Researcher: The target is a HEPN domain-containing protein from Kingella, possibly just one domain of it.

Target sequence: MAAMNARDFLDYAQKQTGQSEAADRSAASRAYYAVYHACLDYAMVQGFDFSPFLHGGYHSQLIRFYTEHGNRQYRAIGKTLKQMRDCRVMADYALEAPFPVARAHNQIRQAVALLGTLEKLAAG

Starting minibinder: SSYEEELAESERNIGRLRVLLREFYRLTSDPERRGEVWQLLGEADGPADQRRVIAELRRRIAELRAE

Predicted complex (target, then binder):
Amino acid sequence: MAAMNARDFLDYAQKQTGQSEAADRSAASRAYYAVYHACLDYAMVQGFDFSPFLHGGYHSQLIRFYTEHGNRQYRAIGKTLKQMRDCRVMADYALEAPFPVARAHNQIRQAVALLGTLEKLAAG
Amino acid sequence: SSYEEELAESERNIGRLRVLLREFYRLTSDPERRGEVWQLLGEADGPADQRRVIAELRRRIAELRAE
Repeated sequence: MAAMNARDFLDYAQKQTGQSEAADRSAASRAYYAVYHACLDYAMVQGFDFSPFLHGGYHSQLIRFYTEHGNRQYRAIGKTLKQMRDCRVMADYALEAPFPVARAHNQIRQAVALLGTLEKLAAG
Repeated sequence: SSYEEELAESERNIGRLRVLLREFYRLTSDPERRGEVWQLLGEADGPADQRRVIAELRRRIAELRAE
């Protein structure tokens, strides 16, 4: 079987929404995971590499690559990725907080928009 | 392992972390201690990171029980 791309995973995640709160949380988490790896792949093509000497883990380093970049589209990607990471952490671990289906839908919408931005950058 | 196998392991590890997090919250309401754990969770994105955070959370639980 051919490797699934980020859009295939988002389509799958979208289909899970509306089934239950657990499914909505899973969809939000999977949407972030898909775009995190897409952003990482693009960043590595642009020369990004993780450093043991920088503060923060892999997600923080990747987000900073985008948010501290001179290109404003990169900065927009970084801002969105950080918001989506925060949503993913809430989806995975904020067990006492409600997680409305609209939050899962917004996470997927942000993921689709972010992938669109990456595709335009890669083309240009 | 395949992306699907990685996701399946990650979901199992998230379940383990949820159980440990409930126990951690039962043992302490200290916002500094809870914030440190929350930061660790925000940096764990795959099975290897999650295994490290599982081990660290177990260690912190053991320390709280010894207090």

Modeller: All structures and binding effects here are computed predictions, not measurements.

Researcher: The first round mutates the binder with L7D and E43N. What happens?

Modeller: The result is a much poorer predicted binder. L7, in the first helix, lies against the target's F9 and Y33; aspartate trades that for a salt bridge to R30. E43, in the second helix, hydrogen-bonds to the target's G57 backbone, while asparagine finds no lasting partner. The pose shifts, and the binder's L41 and G42 lose their backbone hydrogen bonds to target R88. Either mutation could be responsible.

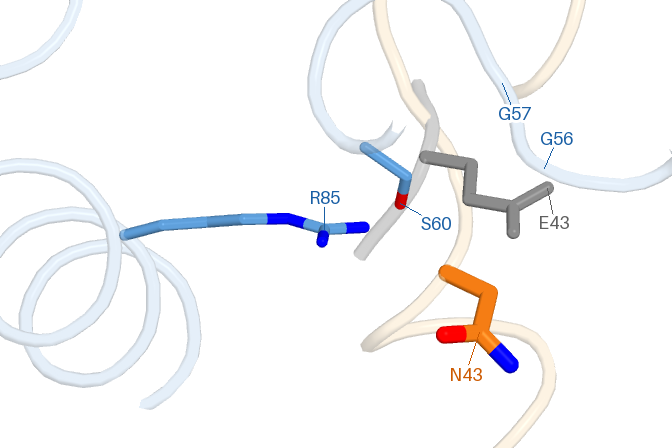
E43N near target G57, S60 and R85, with the old side chain gray, the new one orange and target residues blue. Throughout, dashed lines are the polar contacts of just the one model drawn; a bond that most other predictions lack is treated as absent in the text.

Researcher: And L7Q alone, from the starting design?

Modeller: That is a poorer predicted binder. Glutamine gives up leucine's packing and only grazes the target's R30 and Y33. A polar amide probably covers the aromatic patch less well than a hydrocarbon does. The starting sequence remains the working design.

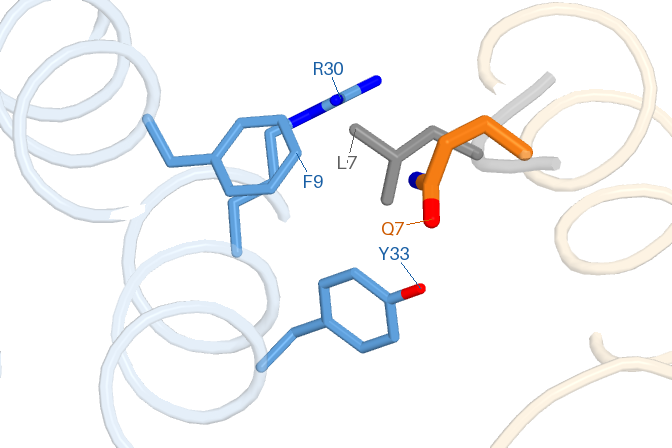
L7Q with target F9, R30 and Y33.

Researcher: What about D45T, in the loop after the second helix?

Modeller: It is a better predicted binder and becomes the working design. Aspartate rests against the target's H59. Threonine keeps that contact, adds packing on Y32 and R88, and hydrogen-bonds to R88. Its methyl and hydroxyl seem to suit a site that is both aromatic and polar. Nearby, the binder's D49 gains a hydrogen bond to the target's Y58 backbone.

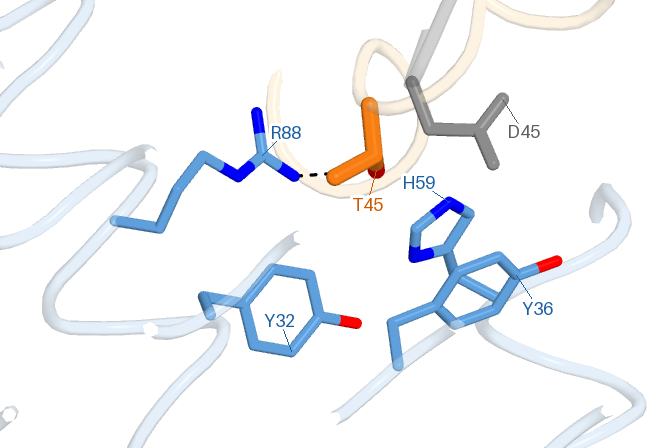
D45T among target Y32, Y36, H59 and R88.

Researcher: With T45 in place, how does L41N do?

Modeller: It makes a far poorer predicted binder. Leucine, in the second helix, sits against the target's Y93. With asparagine the binder adopts a different pose, where the new side chain hydrogen-bonds to the target's D41. Nonpolar contact with Y93 likely helps hold the original arrangement.

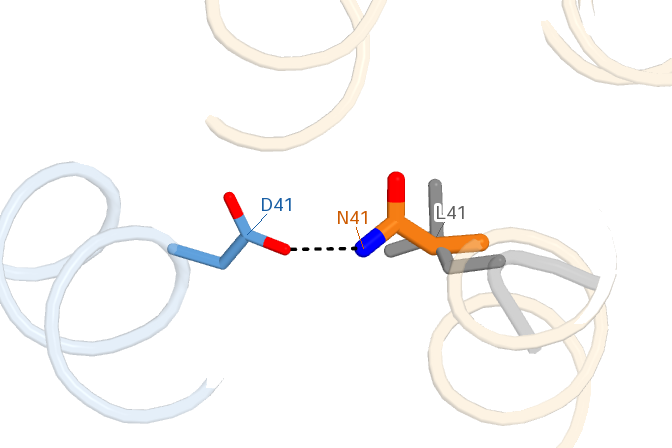
L41N beside target D41, with the old binder superimposed on the new pose.

Researcher: Suppose L41W comes together with A44V.

Modeller: The pair gives a much poorer predicted binder, with no reliable placement on the target. In the working design both residues touch the target's Y93, and the backbone of loop residue A44 hydrogen-bonds to R88 and Y93. Larger side chains may crowd this spot, though their effects can't be separated.

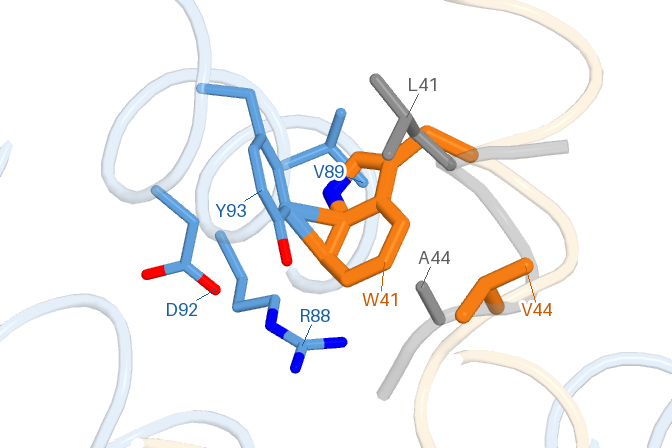
L41W and A44V with target R88, V89, D92 and Y93.

Researcher: How about E43D with A44L?

Modeller: Again a far poorer predicted binder, and its position is uncertain. E43 normally hydrogen-bonds to the target's S60 and the G57 backbone. The shorter aspartate might not reach them, or leucine might not fit where alanine tucks against the target's Y93.

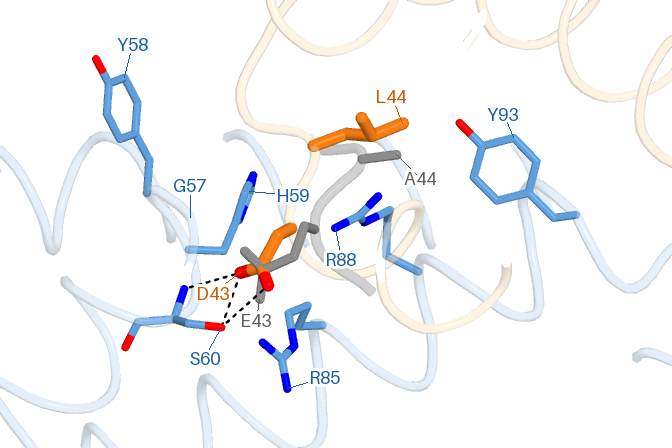
E43D and A44L near target G57, S60, R88 and Y93.

Researcher: What comes of E6I and D49E?

Modeller: A much poorer predicted binder. E6, in the first helix, packs on the target's Y33 and hydrogen-bonds to Y33 and H37. Isoleucine has no polar group for such bonds and only brushes Y33. D49, in the third helix, touches the target's G57 and Y58, but the longer glutamate holds no stable contact. Both losses could contribute.

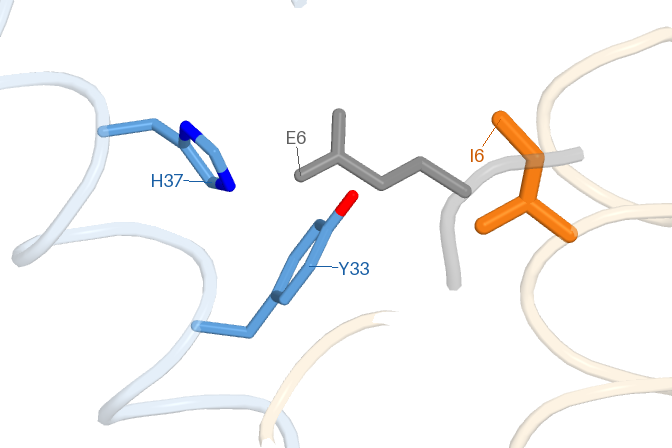
E6I beside target Y33 and H37.

Researcher: Next is L21W, farther along the first helix.

Modeller: This variant is a far poorer predicted binder. Leucine and tryptophan alike hardly reach the target's Y93, and the binder's D49 loses its bond to the target's Y58 backbone. Those contacts don't explain so large a drop.

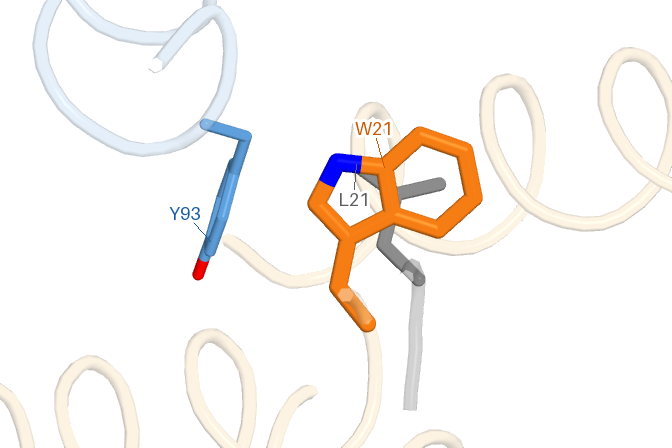
L21W near target Y93.

Researcher: What does A44R do on its own?

Modeller: It yields a much poorer predicted binder. Alanine's packing on the target's Y93 disappears, along with its backbone hydrogen bonds to R88 and Y93. Arginine merely skims Y58 and R88. Together with the valine and leucine rounds, this suggests the loop needs a small residue here to bring its backbone close.

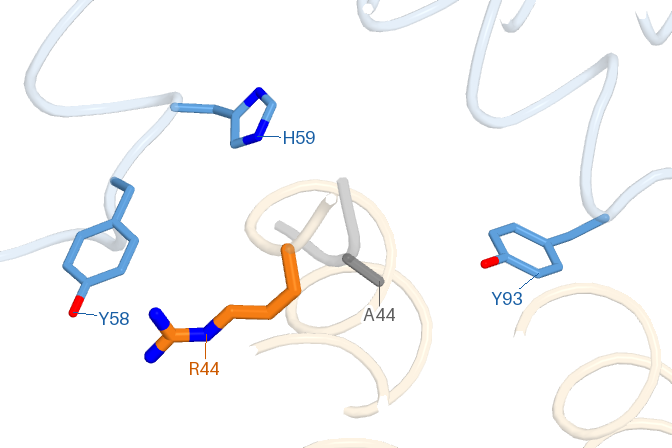
A44R with target Y58, H59 and Y93.

Researcher: And S1M together with E6Q?

Modeller: That combination is a poorer predicted binder. The binder's first residue has no persistent target contact as serine or methionine. Glutamine at 6 loses the hydrogen bonds to the target's Y33 and H37, keeping only a faint touch on Y33. That is the likelier cause, although this round doesn't isolate it.

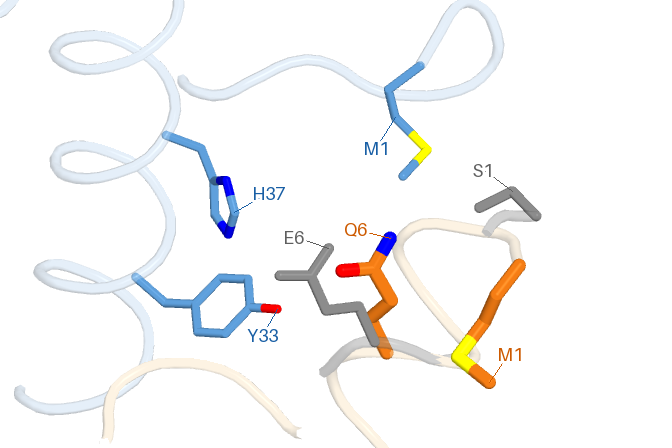
E6Q and S1M with the target's M1, Y33 and H37.

Researcher: How does L7G fare?

Modeller: Glycine makes it a far poorer predicted binder. Packing on the target's F9 and Y33 is gone, leaving a marginal contact with R30, and the binder's Y3 comes off target H37. Glycine also tends to loosen helices, which may explain why it costs more than glutamine.

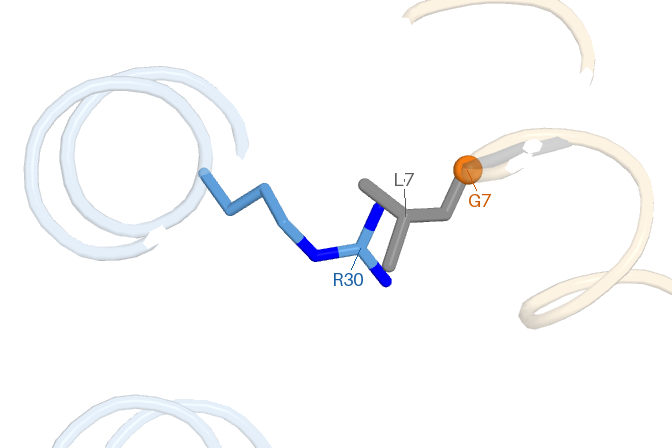
L7G near target R30, with the old binder superimposed on the new pose.

Researcher: What about L17F and L21F, both in the first helix?

Modeller: They produce a much poorer predicted binder with no dependable pose. L17 lies against the target's Y93, while L21 scarcely meets it. The rings may be too bulky, which would fit the L21W result, but neither can be singled out.

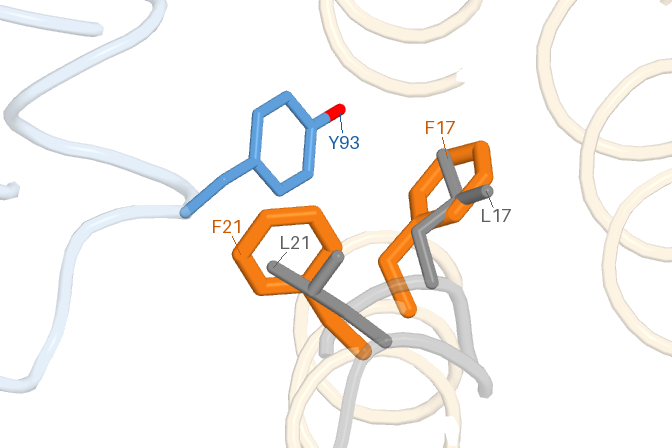
L17F and L21F beside target Y93.

Researcher: Now L41W paired with T45Q?

Modeller: This too is a far poorer predicted binder, without a trustworthy pose. The mutations replace leucine's contact with the target's Y93 and threonine's fit among Y32, H59 and R88. Tryptophan at 41 is common to this and the earlier pair, so it is a suspect, and glutamine's own effect is unknown.

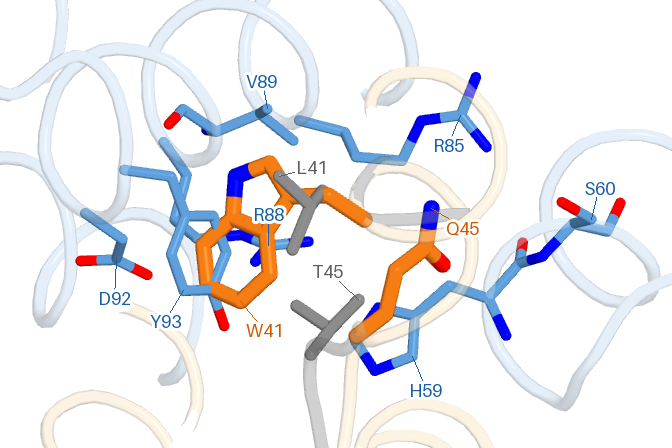
T45Q and L41W near target H59, R88 and Y93, with the variant superimposed on the earlier design's pose.

Researcher: What follows from E6A and L7E?

Modeller: A much poorer predicted binder, which can't be placed with confidence. Alanine cannot reproduce E6's hydrogen bonds to the target's Y33 and H37, and glutamate puts a charge where L7 covers F9 and Y33. Together they plausibly undo the first helix's hold on that patch.

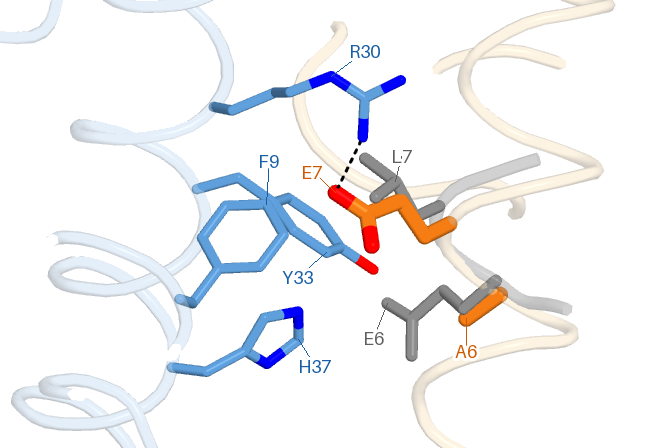
L7E and E6A with target F9, R30, Y33 and H37.

Researcher: And S1F with L41Y?

Modeller: The outcome is a far poorer predicted binder, again with no convincing pose. S1 has no regular target contact to lose, so suspicion falls on replacing the leucine against the target's Y93. Given asparagine and tryptophan too, position 41 seems to need both leucine's size and its nonpolar character. The working design still carries only D45T.

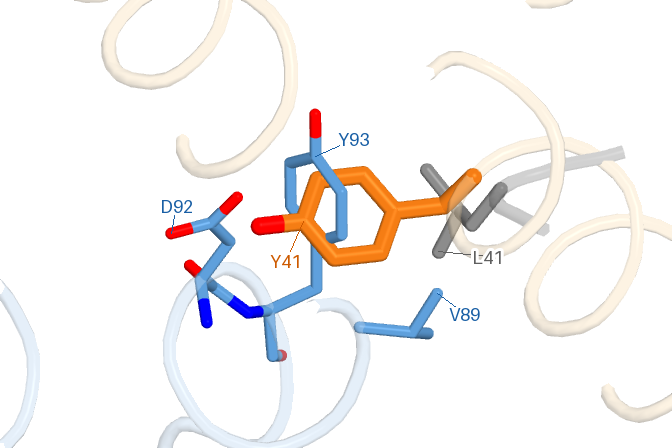
L41Y near target V89, D92 and Y93, with the variant superimposed on the earlier design's pose.

Researcher: How do Y3F and S10L, in the first helix, turn out?

Modeller: Together they make a better predicted binder, and both enter the working design. Y3 contacts the target's F9, Y33 and H37, whereas phenylalanine settles against D8, F9 and Y12. S10 has no settled contact, but leucine packs on the target's F9 and Y33. The binder's L7 exchanges target Y33 for Y12. Broader nonpolar cover of these rings probably helps, though the credit can't be divided.

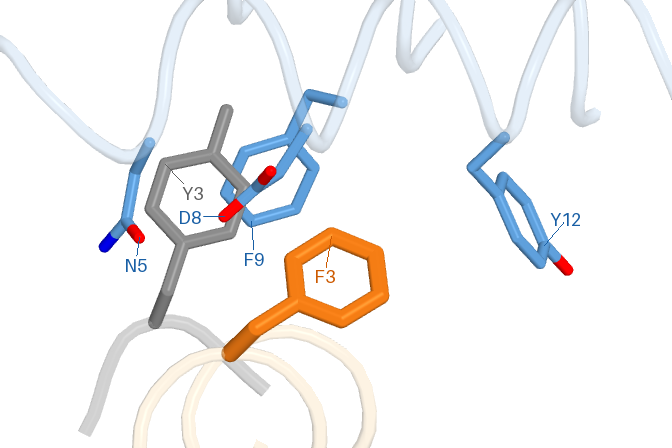
Y3F among target N5, D8, F9 and Y12, with the old binder superimposed on the new pose.

Researcher: On that design, what do E6Y and E43Y do?

Modeller: It is about as good a predicted binder as before, so the working design stays. E6 packs on the target's F9 and Y33 and hydrogen-bonds to Y33; tyrosine packs on M4 and F9 and bonds to H37. At 43, tyrosine loses glutamate's hydrogen bonds to the target's H59 and S60, only glancing off S60 and R85. Gains and losses may cancel, and neither glutamate appears indispensable.

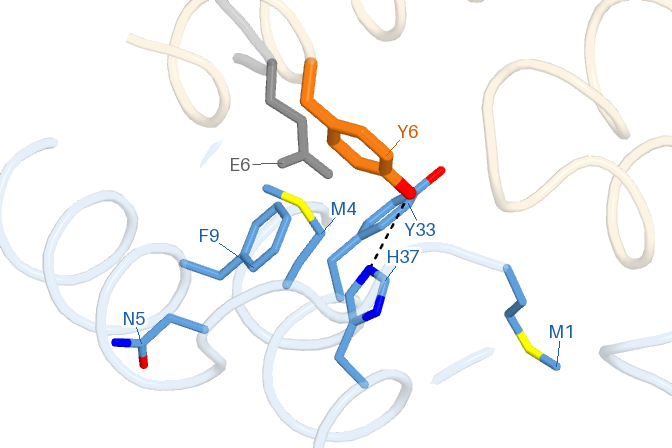
E6Y with target M4, F9, Y33 and H37.

Researcher: Which design is best overall?

Modeller: The one carrying Y3F, S10L and D45T. It is a far better predicted binder than the start, with a confidently modelled interface.

Final sequence: SSFEEELAELERNIGRLRVLLREFYRLTSDPERRGEVWQLLGEATGPADQRRVIAELRRRIAELRAE

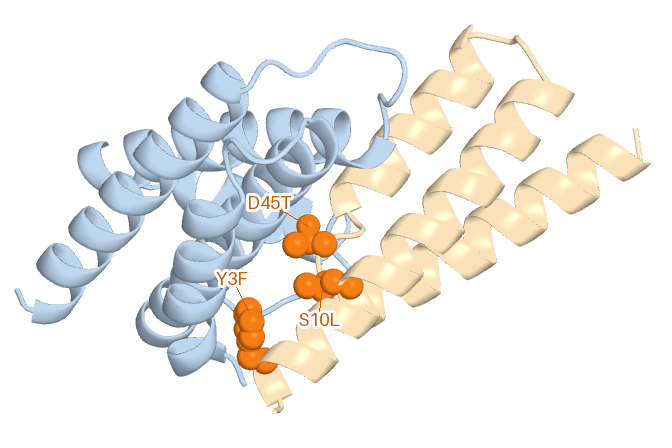
The final complex, with the target pale blue, the binder pale orange and side chains that differ from the start as orange spheres.

Researcher: So what does this target want from a binder?

Modeller: The predictions favor nonpolar side chains at binder positions 3, 7 and 10, covering the target's F9, Y12 and Y33. Beside them, position 6 does best with a side chain that both packs and hydrogen-bonds, as glutamate and tyrosine do. The binder's E11 forms a salt bridge with target R30 and R18 bonds to the D92 backbone, though neither is varied here.

Around the target's Y93, they favor leucine at binder positions 17 and 41, alongside W38. A small residue at 44 appears to let the loop's backbone bond to target R88, while threonine at 45 combines packing and hydrogen bonding at H59 and R88.

They argue against polar residues or glycine at 7, asparagine or aromatic rings at 41, and extra bulk at 21 or 44.